The target is large ribosomal subunit protein bL25 from the Microgenomates group.

Target sequence: MTSSQHRLSVEKRVLLGKKVKQLRSKGLIPANIYGEKGTTAIQVDTKLASKTYAEVGDSGVLYLSVESLKEKPVMFKEVAYDSVTGDLLHISFQEVNLLEEITAQIEIEIVGESPAVKEGAVLLTLRDEVEAKALPTDLPEKFVLSIDTLSEVGQEITVADLPYDRTKVEVLLPETEVLVRIANAEEEVVEEVVPTLEDIEIAAKGKQDEELDADGVKKEEEKAK

Starting minibinder: SEAQKRRIERQARRIIAKVRREGRASERDMRKMKRLQRRGLRYMEPEEYMPLFRAMLRLMDAQ

The predicted pose of the binder on its target:
């Protein structure tokens, strides 16, 4: 066991219902730990919780120490935010059994640059996650997928190409399942109803979406004349 | 890094447009929006990610 383990110390929570607002004014948020024998109400520092969640993700194991007692292995089950302010409101943790395999959705993170995309082709992302089965400690937080080798239209990356330890992790898709594909700009045009200009009122200002706008929009808008 | 920020922004804009066009978010869409929020926390400053994340949060709450 050479990987870093994530740890978090928390306190039991006695404030319930509407009184949890008092916690948030002190920089704390309510949380629950769901276990086989019941649910434990806890409170945790908001900044520390947010940082921990950013690092651990949905598929990572976190060791919680409640009131300095023996650590419990958990995973994040749900994280709730205020939809107006964006403030972190609540966390639900799920106790996990480190000796039993679980199934989880694992993120695919695309890195690098495709030579074909630089030349005007389009990267089609057909799946951005895959379902995998493993012991909780063996689940990867993400699969990192380099697209540097995709140099021609029609080239693909499949589940067979994912970098993971096949002795510890089982991906629940056929190895022939395509994850990403290089396509010409004409195929991108099929999604012409993806309006990126005014539809996201908060992000409509002057953006340059090279992968989306350069390929699809150029071809359609000018040929009519 | 700037590349990660641009991918997060692009993906967020695409999922927001998709959910708005379809009028609903699938379980997969919900997971994707949650992942984008988490990646924003990891790679971006609050003023960079909050507008997109509020839009996604509103869509998630509407479900």
């Amino acid at each position: 066991m050479t990987s870093s383990q994530h740890r978090l110390s928390v306190e039991k929570r006695v404030l319930l219902g509407k009184k949890v607002k008092q916690l948030r004014s002190k920089g704390l948020i309510p949380a629950n730990i769901y276990g086989e024998k019941g649910t434990t109400a806890i409170q945790v520092d908001t900044k520390l919780a947010s940082k921990t969640y950013a690092e651990v993700g949905d598929s990572g194991v976190l060791y919680l120490s409640v009131e300095s007692l023996k650590e419990k292995p958990v995973m994040f089950k749900e994280v709730a935010y205020d939809s107006v302010t964006g403030d972190l409101l609540h966390i639900s943790f799920q106790e996990v059994n480190l000796l039993e395999e679980i199934t989880a959705q694992i993120e695919i993170e695309i890195v690098g640059e495709s030579p074909a995309v630089k030349e005007g082709a389009v990267l089609l992302t057909l799946r951005d996650e895959v379902e995998a089965k493993a012991l909780p400690t063996d689940l990867p937080e993400k699969f990192v997928l380099s697209i540097d080798t995709l140099s021609e239209v029609g080239q693909e990356i499949t589940v067979a190409d994912l970098p993971y330890d096949r002795t510890k992790v089982e991906v629940l898709l056929p190895e022939t399942e395509v994850l990403v594909r290089i396509a010409n700009a004409e195929e991108e045009v099929v999604e012409e109803v993806v309006p990126t200009l005014e539809d996201i009122e908060i992000a409509a200002k002057g953006k340059q979406d090279e992968e989306l706008d350069a390929d699809g929009v150029k071809k359609e808008e000018e040929k009519a004349k | 890094s700037e590349a990660q920020k641009r991918r997060i922004e692009r993906q967020a804009r695409r999922i927001i447009a998709k959910v708005r066009r379809e009028g609903r978010a699938s379980e997969r869409d919900m997971r994707k929006m949650k992942r984008l929020q988490r990646r924003g926390l990891r790679y971006m400053e609050p003023e960079e990610y909050m507008p997109l994340f509020r839009a996604m949060l509103r869509l998630m709450d509407a479900q």

All structures and binding effects here are predictions from computer models, not measurements.

Following R31E+K34E, how does the binder compare with the starting design, our reference? It is predicted to bind worse. On binder helix 2, R31 forms a salt bridge with target E129, and K34 with target D58. Glutamates would face acidic partners and probably repel them, though the variant cannot be placed reliably.

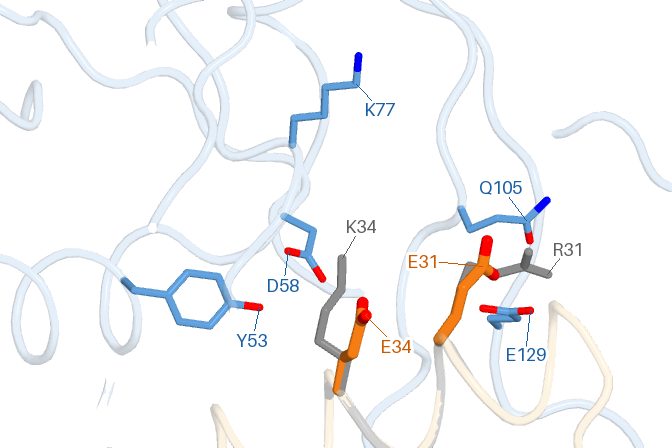
R31E+K34E overlaid on the earlier pose near target D58 and E129, with old side chains gray, new ones orange and target residues blue. Throughout, dashed lines are the polar contacts of just the one model drawn; some don't hold up in repeat predictions, and the text doesn't count them.

Does R14Y help, hurt or do neither? It is predicted to be neutral. The helix 1 arginine only grazes target E188, and tyrosine finds no steady partner. The binder shifts, but the reference stays.

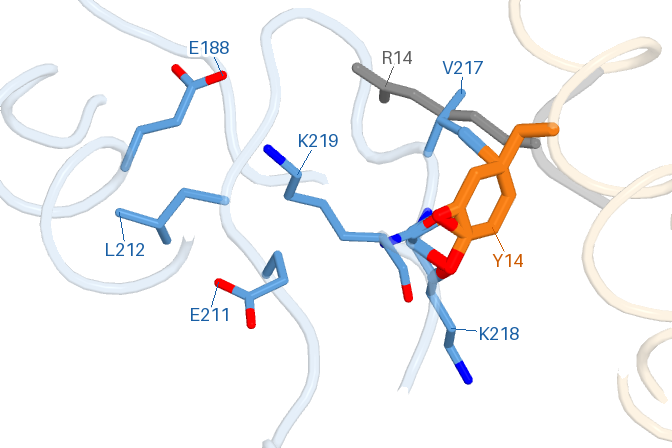
R14Y near target E188, E211 and L212.

Were the binder to carry Q4R+R13M+R20E, how would it fare? Likely on par with the reference, which stands. Position 4 trades a hydrogen bond to target E109 for a place near the like-charged target K142, at no apparent net cost. Positions 13 and 20 make no lasting contact before or after.

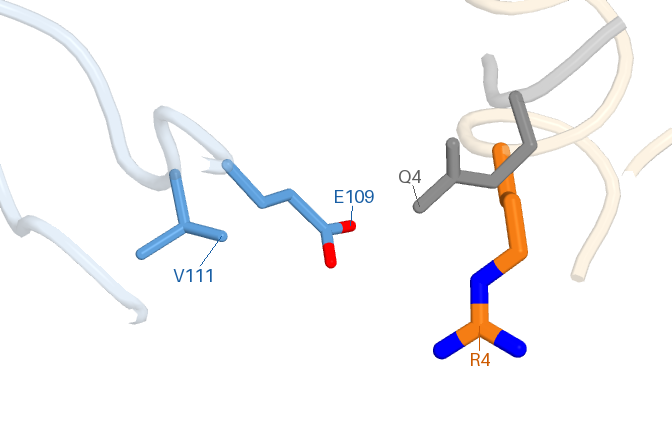
Q4R beside target E109 and V111.

Is R14L+K32A+L41M worth it? Probably, yes: a gain in binding is predicted, and this becomes the reference. All three positions have marginal contacts at most, but the binder moves. Its R38 gains a hydrogen bond to target Y53 and a salt bridge to target D58, while Q4 bonds to the backbone of target I110. That reseating may explain the gain, though no single mutation can be credited.

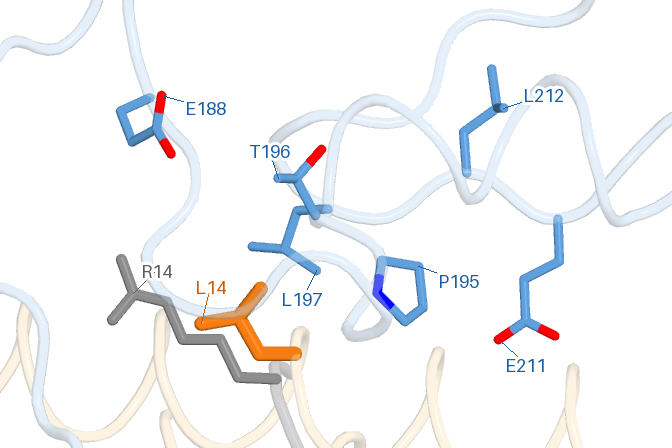
R14L near target E188, P195 and L197.

How does G40M change affinity? It is predicted to raise it, so the mutation is kept. Neither residue holds onto the target, but the binder shifts again: R10 pairs with target E188, I16 meets target I200 and M41 rests on target A54. Replacing flexible glycine may steady helix 2, an indirect benefit.

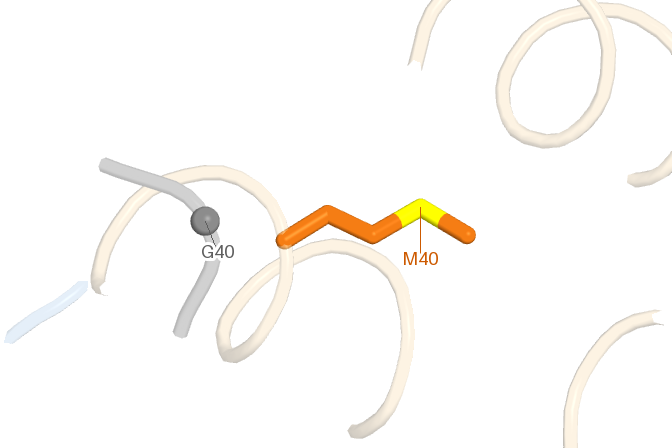
G40M, with no target residue close enough to draw.

What consequence does Q4R+R39Q have? Predicted binding weakens, and the pair is dropped. Binder R39 has a salt bridge to target E107 and a hydrogen bond to the backbone of target I108; glutamine offers only a hydrogen bond to E107. Position 4 makes glancing contact either way, but this step cannot separate the two effects.

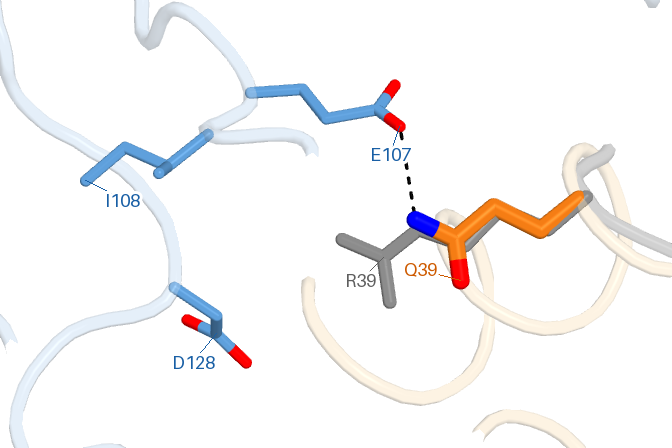
R39Q beside target E107 and I108.

Following R35K, how does the binder compare with the reference? It is predicted to bind far worse. Arginine bridges both D128 and E129 of the target, whereas lysine bridges only E129. Nearby, binder R42 also loses its salt bridge to target E107. Since the charge is unchanged, arginine's reach and broad, forked tip seem to be what matters.

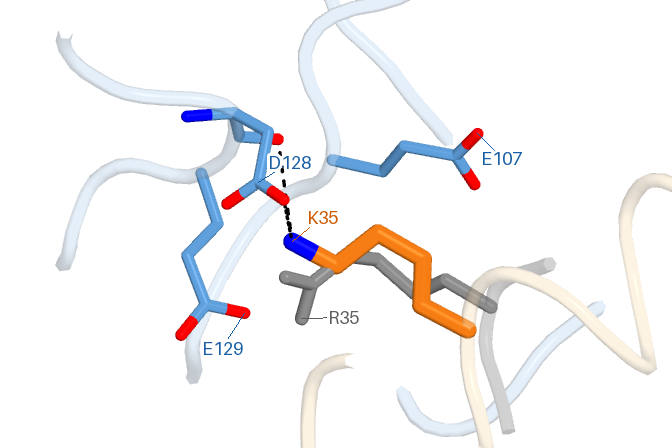
R35K among target E107, D128 and E129.

Is R20L+Y43N+P46E helpful, harmful or neutral? Helpful, the prediction says, and all three carry forward. L20 gives up arginine's hold on target I200, N43 only brushes target E109 where tyrosine made a hydrogen bond, and position 46 remains unengaged. Binder R21 gains a salt bridge to target E192, but the contacts otherwise do little to explain the improvement.

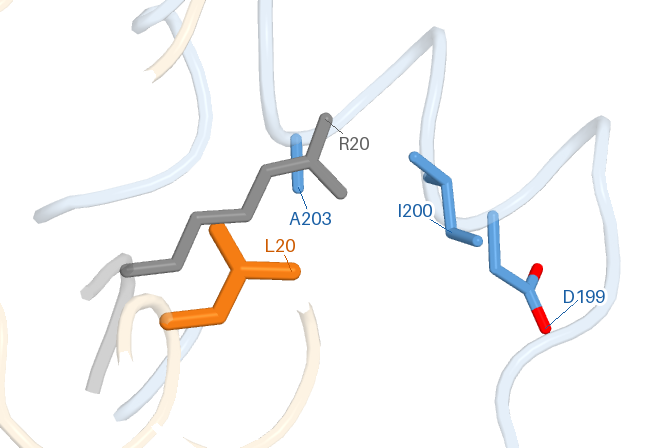
R20L near target I200 and A203.

How would a binder carrying R10Y+F53Q fare? Likely far worse than the reference. Y10 still lies against target V194 and hydrogen-bonds to target E188. On helix 3, however, Q53 loses phenylalanine's packing against target Y81, and the new R21 salt bridge disappears too. Losing the aromatic contact is a plausible cause, though either mutation could contribute.

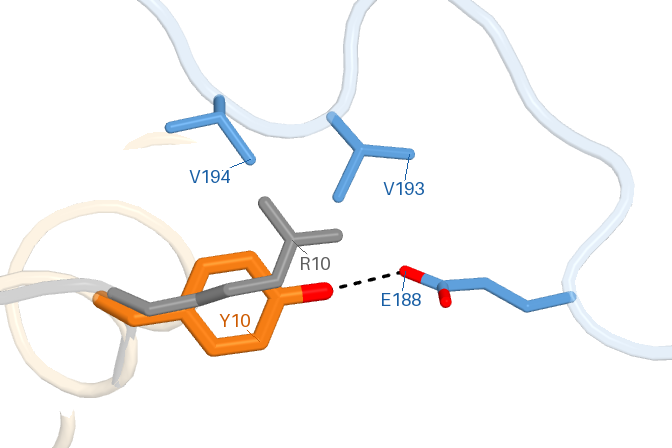
R10Y beside target E188 and V194.

Is R28E+R39Q worth making? Probably: binding is predicted to improve, giving a new reference. Binder R28 bonds to the backbone of target L126 but sits near the positive target R127; E28 leaves both behind. Q39 again keeps just a hydrogen bond to target E107, and binder R6 gains a salt bridge to target E113. Relief of repulsion at position 28 may be responsible, since R39Q also appeared in a losing pair.

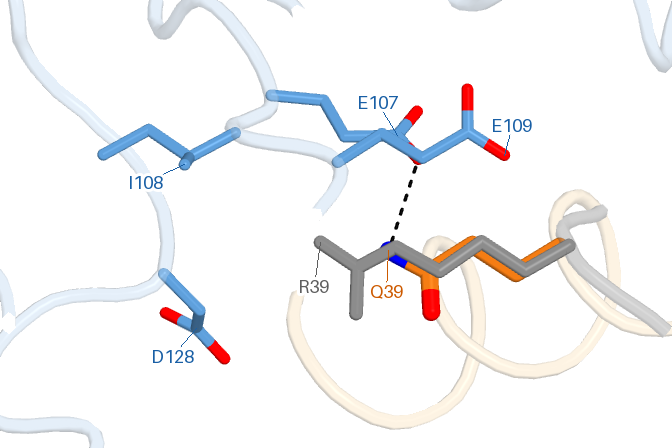
R39Q near target E107, I108 and E109.

What does A17I+R31H do to affinity? It is expected to lower it, so neither is kept. I17 rests on target P195 as alanine did, although binder R10, R13 and L14 lose packing nearby. H31 gives up the salt bridge to target E129 and the contact with target Q105, plausibly because histidine is shorter and mostly uncharged.

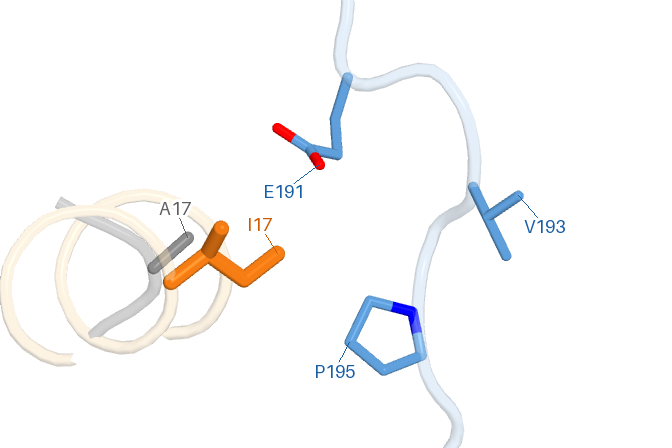
A17I near target V193 and P195.

What follows from R13N+L14H+R54Y? Modelled binding becomes much weaker. N13 and H14 let go of the target loop bearing E192, V194 and P195, and binder R10 and A17 lose their packing there as well. Y54 retains contact with target T85 and G86 and adds a backbone hydrogen bond, so suspicion falls mainly on helix 1.

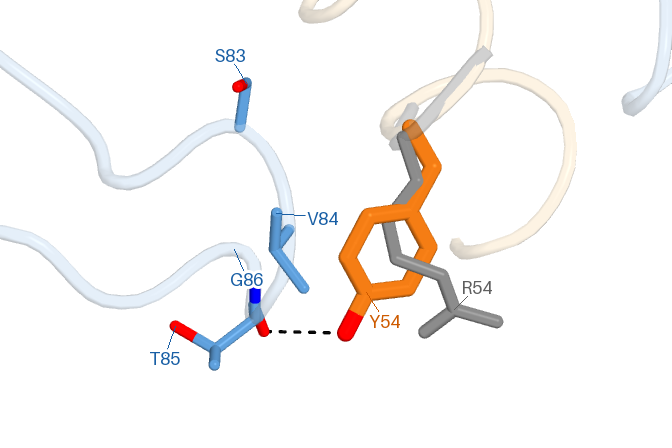
R54Y beside target T85 and G86.

After R31E+L52M+R58L, how does binding compare with the reference? It is predicted to be far worse. E31 loses target Q105 and E129, M52 loses target L197, and position 58 swaps target S83 for E201 as the binder shifts. Removing R31 again accompanies a loss, consistent with a need for positive charge there, though other mutations cloud each case.

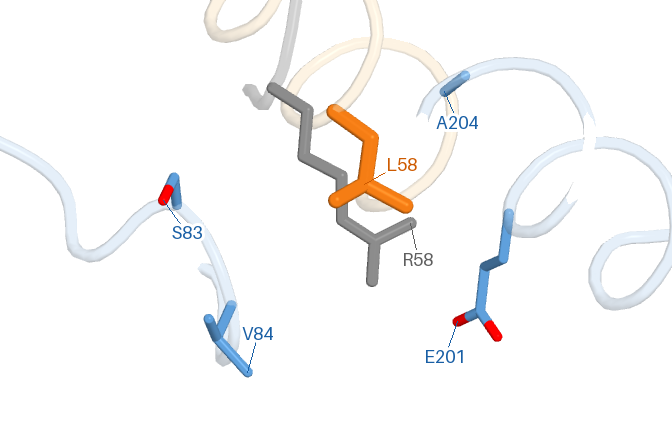
R58L near target S83 and E201.

Does Q11E+L14A+A32K help, hurt or make no difference? The prediction is neutral, and the reference stays. A14 loses leucine's packing on target E192 and V194, while E11 brings a like charge near target D128. K32 settles against that same aspartate. Either it compensates, or the L14 contacts matter less than they appear to.

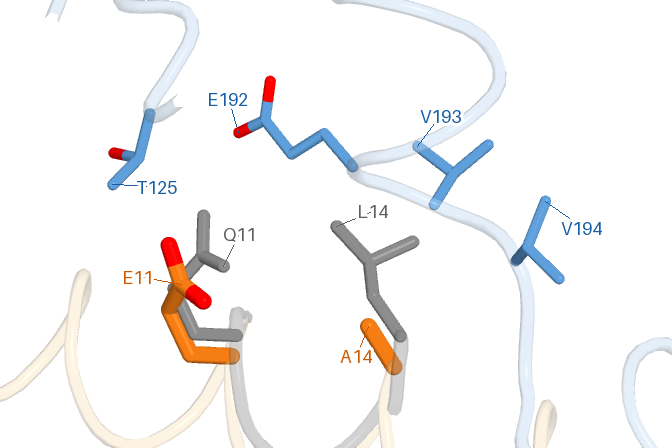
L14A+Q11E near target T125, E192 and V194.

Were the binder to carry R38K, how would it do? Likely far worse than the reference. Arginine bridges target D58 and E107, hydrogen-bonds to target Y53 and lies against target A54 and G57. Lysine keeps only the D58 bridge and packing on Y53. As at position 35, a single amine apparently cannot serve so many partners.

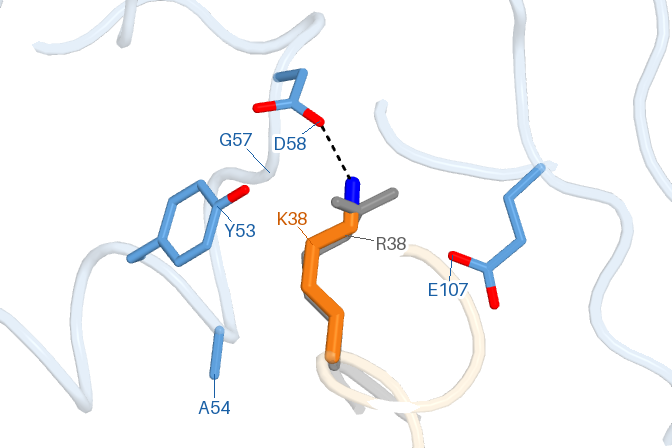
R38K among target Y53, D58 and E107.

Is L14F+R42K+L52I worth it? Probably not; binding is predicted to fall sharply. K42 loses arginine's salt bridges to target E107 and E109 yet remains near the positive target K142. F14 loses target E192 and V194, and I52 loses target L197. With all three helices affected, the blame cannot be assigned to one.

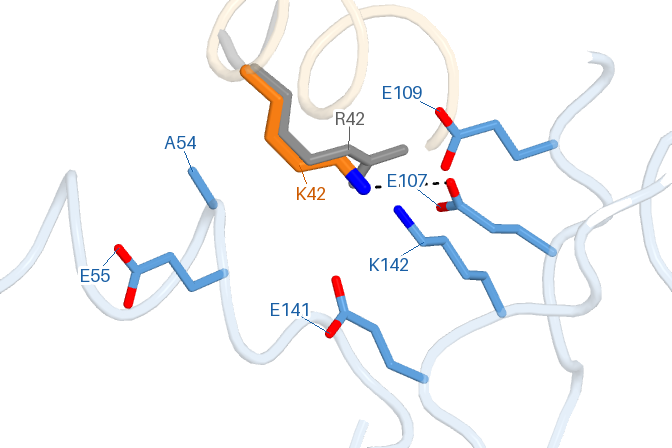
R42K near target E107, E109 and K142.

How does A32K+R42F+R54Q change affinity? It is predicted to lower it greatly. K32 gains a salt bridge to target D128, but F42 forfeits those to target E107 and E109. Q54 exchanges packing on target T85 and G86 for a hydrogen bond to the backbone of target V84. The loss of R42, shared with the previous step, is a reasonable suspect.

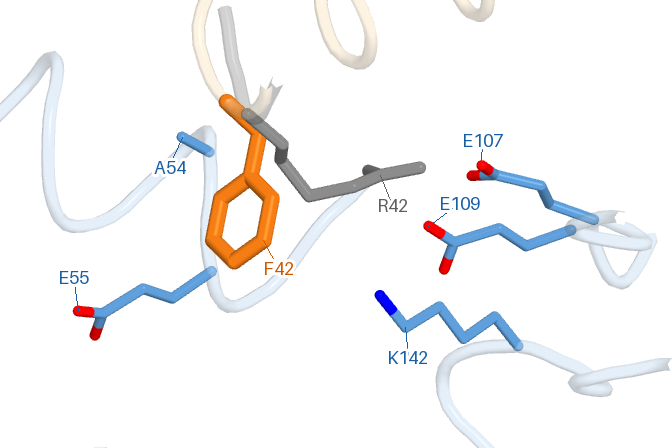
R42F near target A54, E107 and E109.

The best design is the reference established by R28E+R39Q, which also carries R14L+K32A+L41M, G40M and R20L+Y43N+P46E. It is predicted to bind far better than the start, with a confidently modelled interface.

Final sequence: SEAQKRRIERQARLIIAKVLREGRASEEDMRAMKRLQRQMMRNMEEEEYMPLFRAMLRLMDAQ

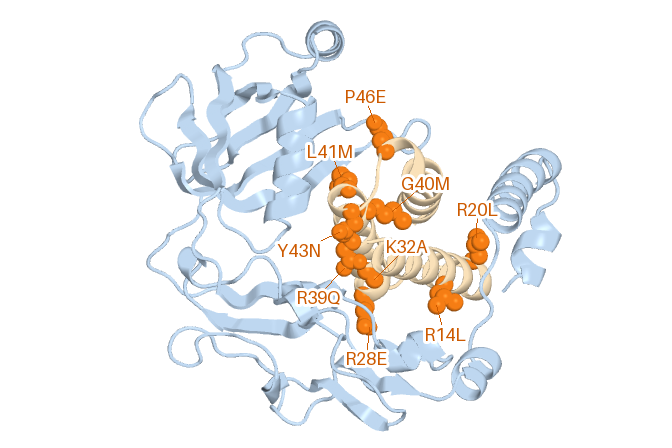
The final complex, with the target pale blue, the binder pale orange and side chains that differ from the start as orange spheres.

Above all, the predictions favor arginines on binder helix 2 facing the target's acidic D58, E107, E109, D128 and E129. The evidence is clearest for R35 and R38, where even lysine is very costly. R31 and R42 look important too, though they were only changed alongside other residues. Positive charge is not needed everywhere: the best design has glutamine at 39 and glutamate at 28, where arginine sat near target R127. Methionine is favored over glycine at 40, perhaps for helix stability.

The flanking helices appear to supply packing. On helix 1, the predictions favor keeping the long R10 and R13 side chains against the target loop at V194 and P195. On helix 3, they favor leucine at 52 against target L197, an aromatic ring at 53 against target Y81, and arginine at 54 against target T85 and G86, all inferred from combined mutations. Avoid stripping away this packing, placing acids opposite target D58 and E129, or treating lysine as a safe substitute for an arginine with several partners.